Substitutions in a nanobody designed against a Burkholderiales DUF721 domain-containing protein

The target was a DUF721 domain-containing protein from Burkholderiales.

Target sequence: MSPARSLSRTYSLEQAAGEAPALAALMDRARRSRHLLEQVLHRIPPGLRPQVQAGPLDDTQWCLLVSNPSAATKLRHLTPLLLQDLSQLDAQVTGIRIKIQSGGR

Starting nanobody, numbered sequentially: QVQLQESGGGLVQAGGSLRLSCAASGNISGIVYMGWYRQAPGKEREFVAGIESDEITYADSVKGRFTISRDNAKNTVYLQMNSLKPEDTAVYYCAAIEDDYVRVYWGQGTQVTVSS

Modelled complex:
């Protein structure tokens, strides 16, 4: 049992070292995505806000996560306004994808 | 590319009616949503009405007074505006959303002015 732990640690450390820059980049994109949502939150009606979460941000495509299909429809009607606001903020976002998060309600 | 052309704006007295049109042309097969937005002087642009497939949504301020409809044969969406009020005065914009990337196209806008 003990020798197997030693080998697992070695491979784990090598994987962690190779994954640290990728994890940092992911956390940076997640932080930026939440910041974008804060900047346009005034466009989202208060009743809808709890159903909307910041999702993945990939260069020019921003994902917003919603809890159900009705929220998705309501948010979609707002995406033209969101993108216009983001363009004025020079956020380099050109598209918004809306995904229903099945596990998140 | 998609082009949107609004028409039908103008000057009308309070209580009157106008019908706006938005004709879509170009590569429209990916368009899944069309809607109307408006921007009054000194205010932010706001949602008015939208249509996606068979689902229609209205802003609370226009419910019961405005009706959105679509003519698929002409690739045109209409906004029938009844019982107009001075606070409805704005430039009205048409927008369309593409399914694959949620890409948005805007029209040039048409002015609606409601006098008291």
């Amino acid at each position: 049992m003990s020798p197997a732990r030693s080998l697992s640690r070695t491979y784990s450390l090598e994987q962690a070292a190779g994954e640290a820059p990728a994890l940092a980049a992911l956390m940076d994109r997640a932080r930026r995505s939440r910041h974008l949502l804060e900047q346009v939150l005034h466009r989202i009606p208060p009743g809808l806000r709890p159903q909307v979460q910041a999702g993945p941000l990939d260069d020019t495509q921003w994902c917003l996560l919603v809890s159900n299909p009705s929220a998705a429809t309501k948010l979609r009607h707002l995406t033209p306004l969101l993108l216009q606001d983001l363009s004025q903020l020079d956020a380099q976002v050109t598209g918004i994808r809306i995904k229903i998060q099945s596990g998140g309600r | 590319q998609v082009q949107l052309q609004e028409s039908g704006g103008g000057l009308v007295q309070a209580g009157g009616s106008l019908r706006l049109s938005c004709a879509a042309s170009g590569n429209i097969s990916g368009i899944v949503y069309m809607g109307w937005y408006r921007q009054a002087p000194g205010k932010e642009r706001e949602f008015v009405a939208g249509i996606e497939s068979d689902e229609i949504t209205y802003a609370d301020s226009v419910k019961g007074r405005f009706t959105i409809s679509r003519d698929n044969a002409k690739n045109t969406v209409y906004l029938q505006m009844n019982s107009l009020k001075p606070e409805d005065t704005a430039v009205y914009y048409c927008a369309a959303i593409e399914d694959d990337y949620v890409r948005v196209y805007w029209g040039q806008g048409t002015q609606v002015t409601v006098s008291s």

All structures and effects on binding were computed, and none was measured experimentally.

Trial 1 tested E52L+Y101W+V102N. The binder's CDR2 Glu52 had formed a salt bridge with target Arg76, while in CDR3 Tyr101 lay against target Arg97 and Val102 against Ile96 and Arg97. Introducing these substitutions greatly decreased predicted affinity. No reliable pose emerged, leaving the cause unclear, and the starting sequence remained the working design.

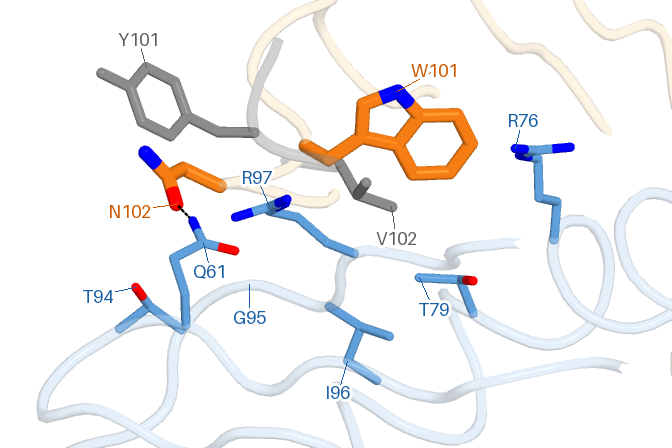
Y101W and V102N (old side chains gray, new orange) with target residues in blue, including Arg76, Ile96 and Arg97. In every panel, a dashed line is a polar contact in that particular model; the discussion ignores those that don't recur across predictions.

Trial 2, E52Y+A95Y+Y101E, again changed the binder's Glu52 and Tyr101, along with CDR3 Ala95, which rested on target Pro80. Predicted affinity was sharply down. The binder could not be placed with confidence; tyrosine may have been too large for the alanine's space.

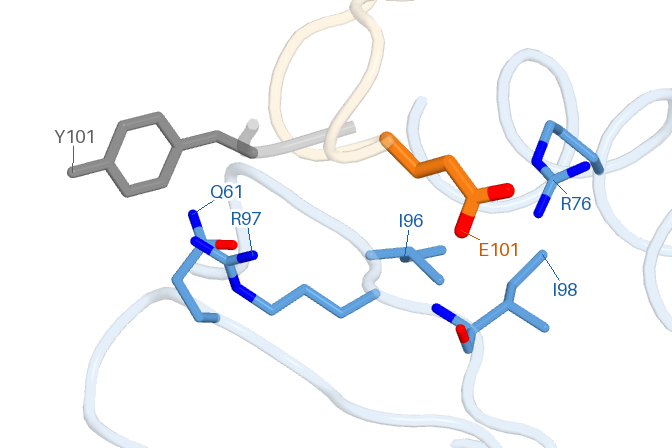
Y101E, laid onto the earlier pose, near target Arg76, Ile96 and Arg97.

In trial 3, Y33F+I97E+D100T replaced the binder's CDR1 Tyr33, against target His77, and two CDR3 residues: Ile97, against target Pro80, and Asp100, whose backbone hydrogen-bonded to target Arg97. Modelled binding fell far below the working design. The pose was uncertain, though a charge beside the nonpolar proline was a plausible liability.

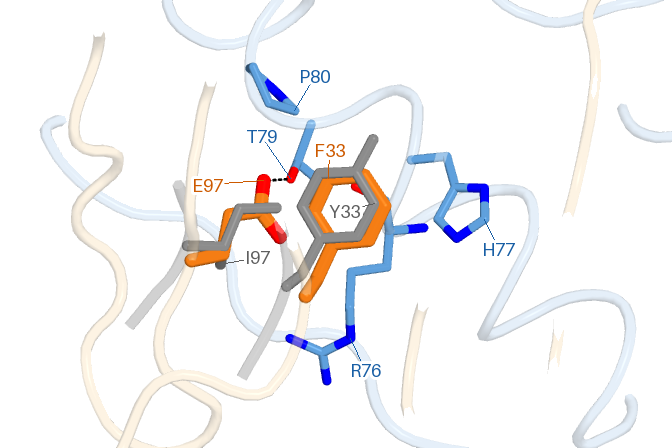
I97E and Y33F near target Arg76, His77 and Pro80.

Trial 4, A95P+D100M+V104S, changed the binder's Ala95, Asp100 and Val104, the last a CDR3 contact with target Pro80 and Leu83. These substitutions greatly reduced predicted affinity. No dependable pose resulted. Proline could have distorted the start of CDR3, and serine offered less nonpolar surface than valine.

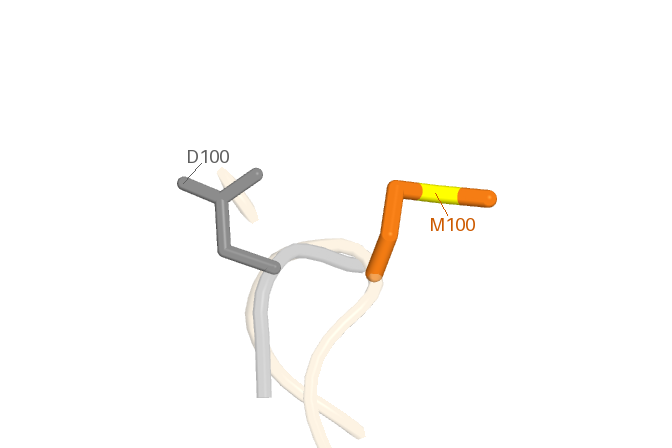
D100M, laid onto the earlier pose, with no target residue close enough to draw.

Trial 5, Y33R+E52I+T57R, altered the binder's Tyr33, Glu52 and CDR2 Thr57, which lay against target His77 and hydrogen-bonded to it. Computed affinity dropped steeply. The model found no convincing pose. Adding two positive charges and removing a negative one may have suited the surface around target Lys74 and Arg76 poorly.

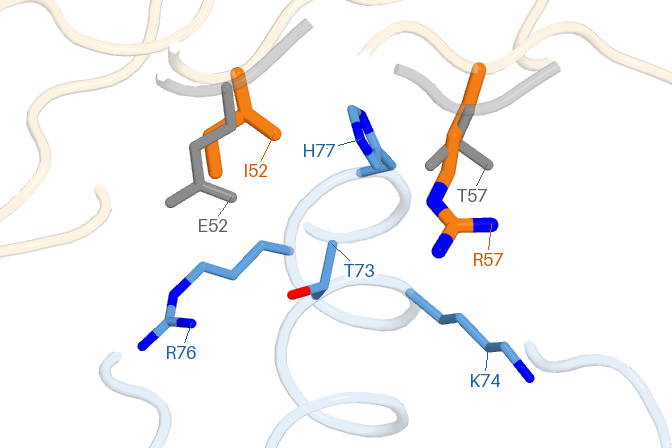
T57R and E52I near target Lys74, Arg76 and His77.

Trial 6, Y33L+T57H+A95W, replaced the binder's Tyr33 and Thr57, both beside target His77, and Ala95, beside target Pro80. Predicted binding was far down against the working design. The pose was again unresolved, with crowding at binder position 95 one possible cause.

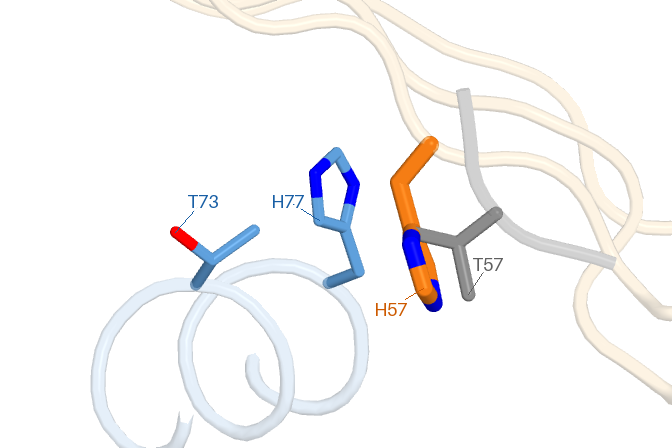
T57H near target Thr73 and His77.

Trial 7, Y33R+T57L+D100N, changed the same pair beside target His77, plus Asp100, the binder's backbone link to target Arg97. Introducing them increased predicted affinity, and this variant became the working design. The binder's Leu57 lay against target Lys74 and His77, and its Arg33 against Arg76 and His77, despite the like charge of Arg76. Binder Asn100 only grazed Arg97, and Glu52 lost its salt bridge. Broader packing may have outweighed the lost polar contacts, though no substitution could be credited alone.

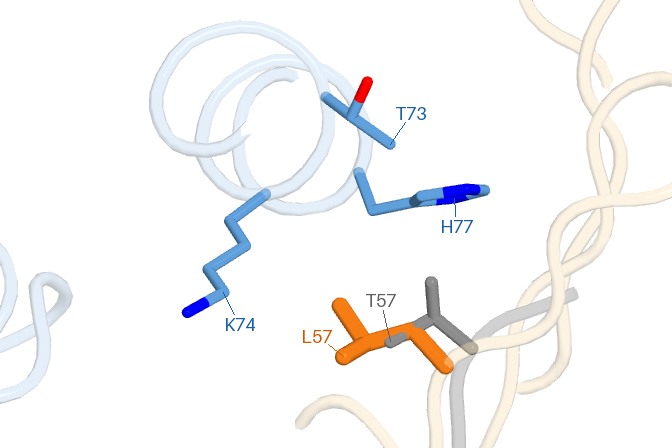
T57L near target Thr73, Lys74 and His77.

Trial 8, R33K+I51W+E52L, replaced the binder's new Arg33 and its CDR2 Ile51 and Glu52, both now only brushing target His77. Predicted affinity was sharply down. With no trustworthy pose, loss of arginine's flat guanidinium group could not be separated from disruption of CDR2.

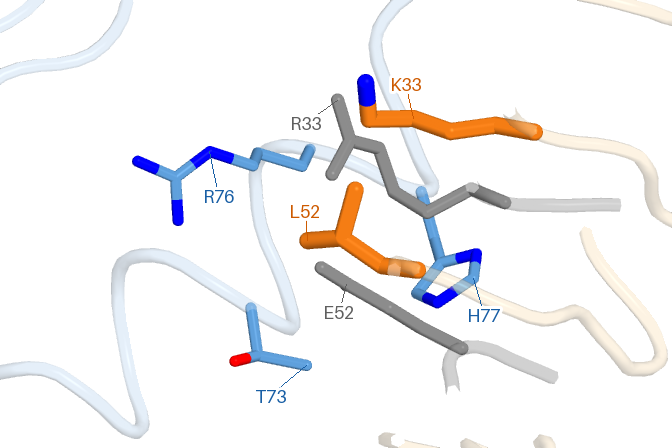
R33K and E52L near target Thr73, Arg76 and His77.

In trial 9, R33K+E52D+A95T changed the binder's Arg33 and Glu52 beside target His77, and Ala95, now marginally touching target Pro80. Modelled binding fell far below the working design. No pose was established, although every charge had been preserved, suggesting that side-chain shape mattered.

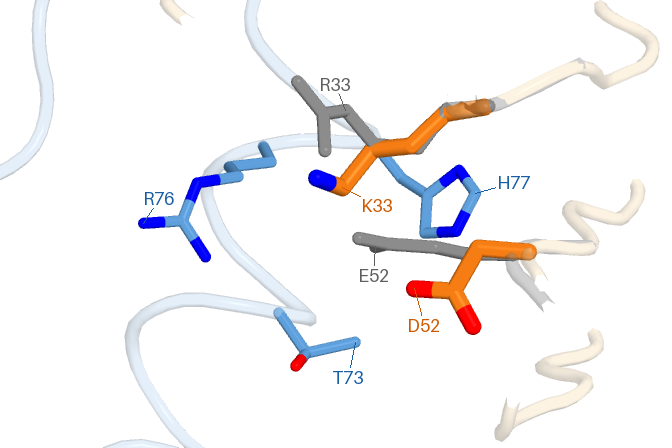
R33K and E52D, laid onto the earlier pose, near target Arg76 and His77.

Trial 10, R33Y+G50A+A95Y, restored tyrosine in place of the binder's Arg33 and enlarged CDR2 Gly50 and Ala95, which skimmed target His77 and Pro80, respectively. This combination greatly decreased predicted affinity. The placement was unreliable, perhaps because these small residues had little room to grow.

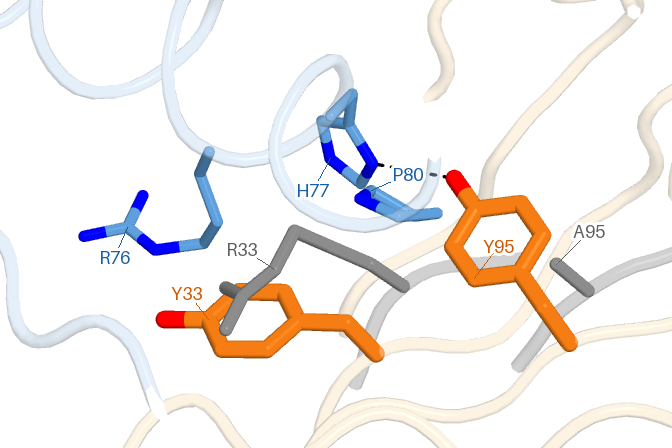
R33Y and A95Y near target Arg76, His77 and Pro80.

Trial 11, R33Y+I51T+L57Y, replaced three binder residues around target His77, with Arg33 also touching target Arg76 and Leu57 touching Lys74. Computed affinity dropped steeply. Both new tyrosines packed only against His77, and binder Thr51 made no lasting contact. The binder's Glu52 regained its salt bridge, which apparently could not offset the narrower packing.

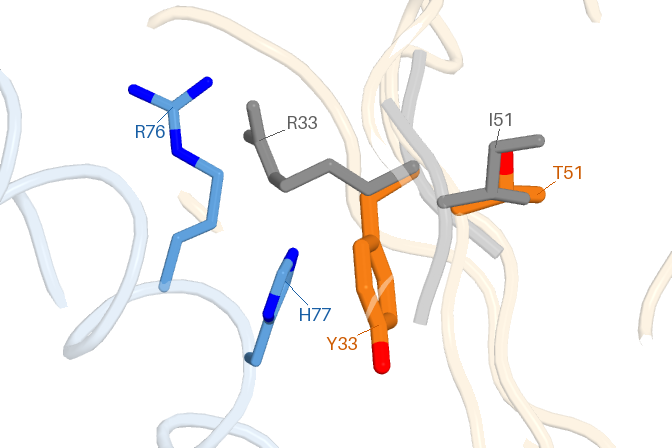
R33Y and I51T near target Arg76 and His77.

Trial 12, R33Y+I97L+V102T, changed the binder's Arg33 along with Ile97 and Val102, which lay against target Pro80 and Ile96, respectively. Predicted binding was down relative to the working design. Binder Tyr33 hydrogen-bonded to target His77, Leu97 met Thr79 and Pro80, and Glu52 again paired with Arg76. However, binder Thr102 left Ile96 and only grazed target Gln61, Thr94 and Gly95. Losing that nonpolar contact, or Arg33, may explain the decline.

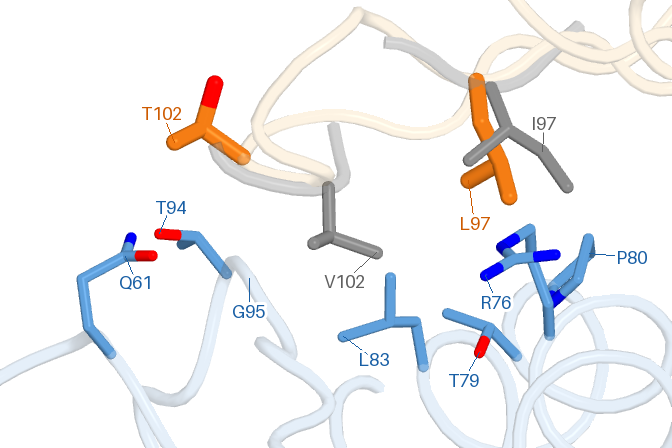
V102T and I97L, with the old binder laid onto the new pose, near target Thr79, Pro80, Thr94 and Gly95.

Trial 13, E52H+E55G+L57W, lay entirely in the binder's CDR2, where Glu52 brushed target His77, Glu55 hydrogen-bonded to Thr73 and Leu57 rested on Lys74 and His77. Introducing these substitutions increased predicted affinity, and all were carried into the working design. Binder Trp57 spanned target Pro45, Lys74, His77 and Leu78, whereas His52 stayed peripheral and Gly55 had no steady contact. The binder's Asp54 took over the hydrogen bond to Thr73, and Arg33 gained one to His77. The broad indole ring probably helped, and glycine may have let the loop adjust, but neither was tested alone.

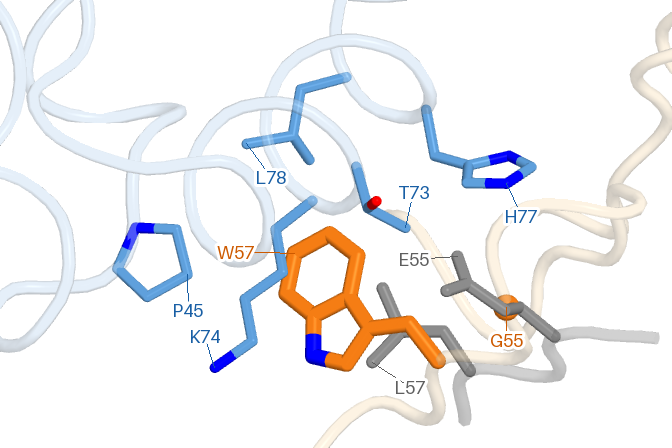
L57W and E55G near target Pro45, Thr73, Lys74, His77 and Leu78.

Trial 14, R33Y+N100Y+Y101D, replaced the binder's Arg33, Asn100 and Tyr101. Asn100 skimmed target Ile96 and Arg97, while Tyr101 now packed against and hydrogen-bonded to target Arg76 and made a backbone hydrogen bond with Ile96. Predicted affinity was sharply down. No credible pose was obtained; removing both Arg33 and Tyr101 may have left Arg76 poorly covered.

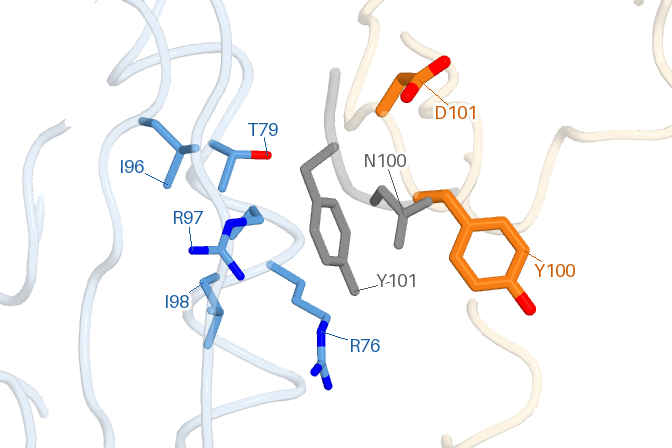
Y101D and N100Y, laid onto the earlier pose, near target Arg76, Ile96 and Arg97.

In trial 15, R33Y+S53G+I56T changed the binder's Arg33, against target Arg76 and His77, and CDR2 Ser53 and Ile56, neither in steady contact with the target. Modelled binding fell far below the working design. The pose was indeterminate. Only Arg33 had offered contacts to lose, although the loop's shape could also have changed.

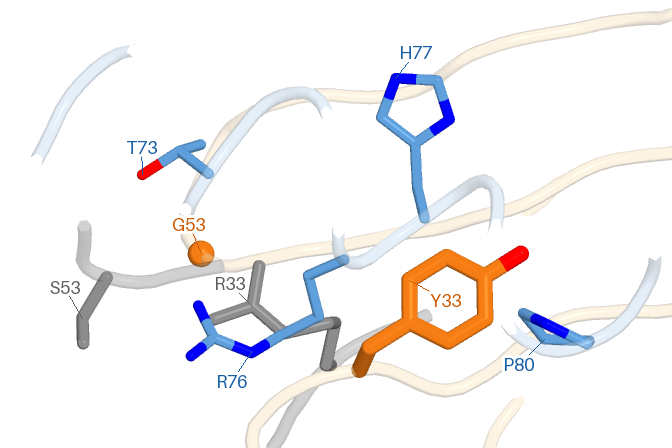
R33Y and S53G near target Thr73, Arg76 and His77.

Trial 16, G50P+I51D+Y101F, replaced the binder's Gly50 and Ile51, both brushing target His77, and Tyr101, bonded to target Arg76 and Ile96. These substitutions greatly decreased predicted affinity. Binder Pro50 packed against His77 and Asp51 grazed it, while Phe101, lacking the hydroxyl, lost both hydrogen bonds and only skimmed target Gln61, Gly95 and Arg97. Binder Ile97 gained contact with Arg76, but the hydrogen bonds from Arg33 to His77 and Asp54 to Thr73 disappeared, suggesting that several loops had shifted.

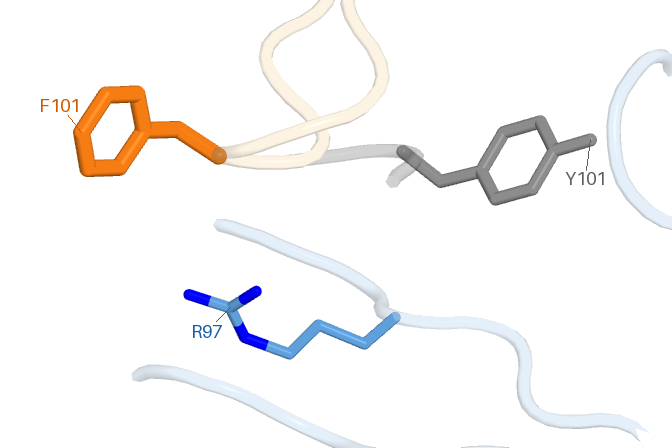
Y101F, with the old binder laid onto the new pose, near target Arg97.

The best design overall came from trial 13 and carried Y33R+E52H+E55G+T57W+D100N relative to the start. Its predicted binding was far better than the starting design's, with moderate confidence in the modelled interface.

Final sequence: QVQLQESGGGLVQAGGSLRLSCAASGNISGIVRMGWYRQAPGKEREFVAGIHSDGIWYADSVKGRFTISRDNAKNTVYLQMNSLKPEDTAVYYCAAIEDNYVRVYWGQGTQVTVSS

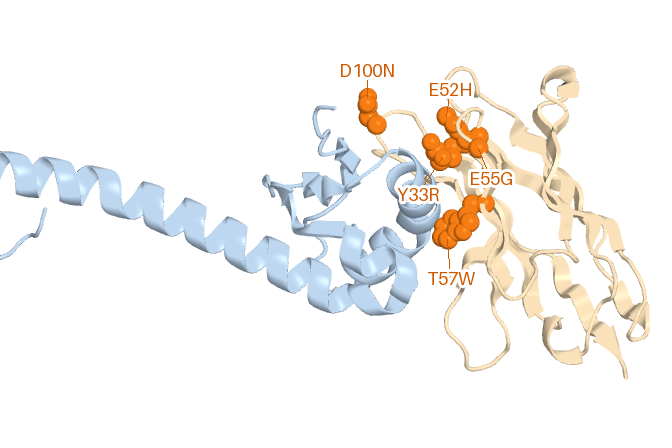
The final complex, with the target pale blue, the binder pale orange and side chains differing from the start as orange spheres.

The predictions favored broad packing around the target's His77 and Pro80, though no substitution was tested singly. On the binder, they favored tryptophan at 57 to cover target Pro45, Lys74, His77 and Leu78, arginine at 33 against Arg76 and His77, and tyrosine at 101 to hydrogen-bond with Arg76 and the Ile96 backbone. Binder Asp54 supplied a polar partner for target Thr73, while the hydrophobic Ile97, Val104 and Trp106 covered Pro80. In the unvaried framework, Tyr37 and Phe47 met the same helical surface, and Glu44 and Arg45 engaged target His42, Arg43 and Leu81.

The predictions disfavored every combination that replaced the binder's Ala95, Gly50, Ile51 or Tyr101, removed Arg33 once present, or put polar side chains at 97, 102 or 104. They did not favor preserving the salt bridge from binder Glu52 to target Arg76 at the expense of packing.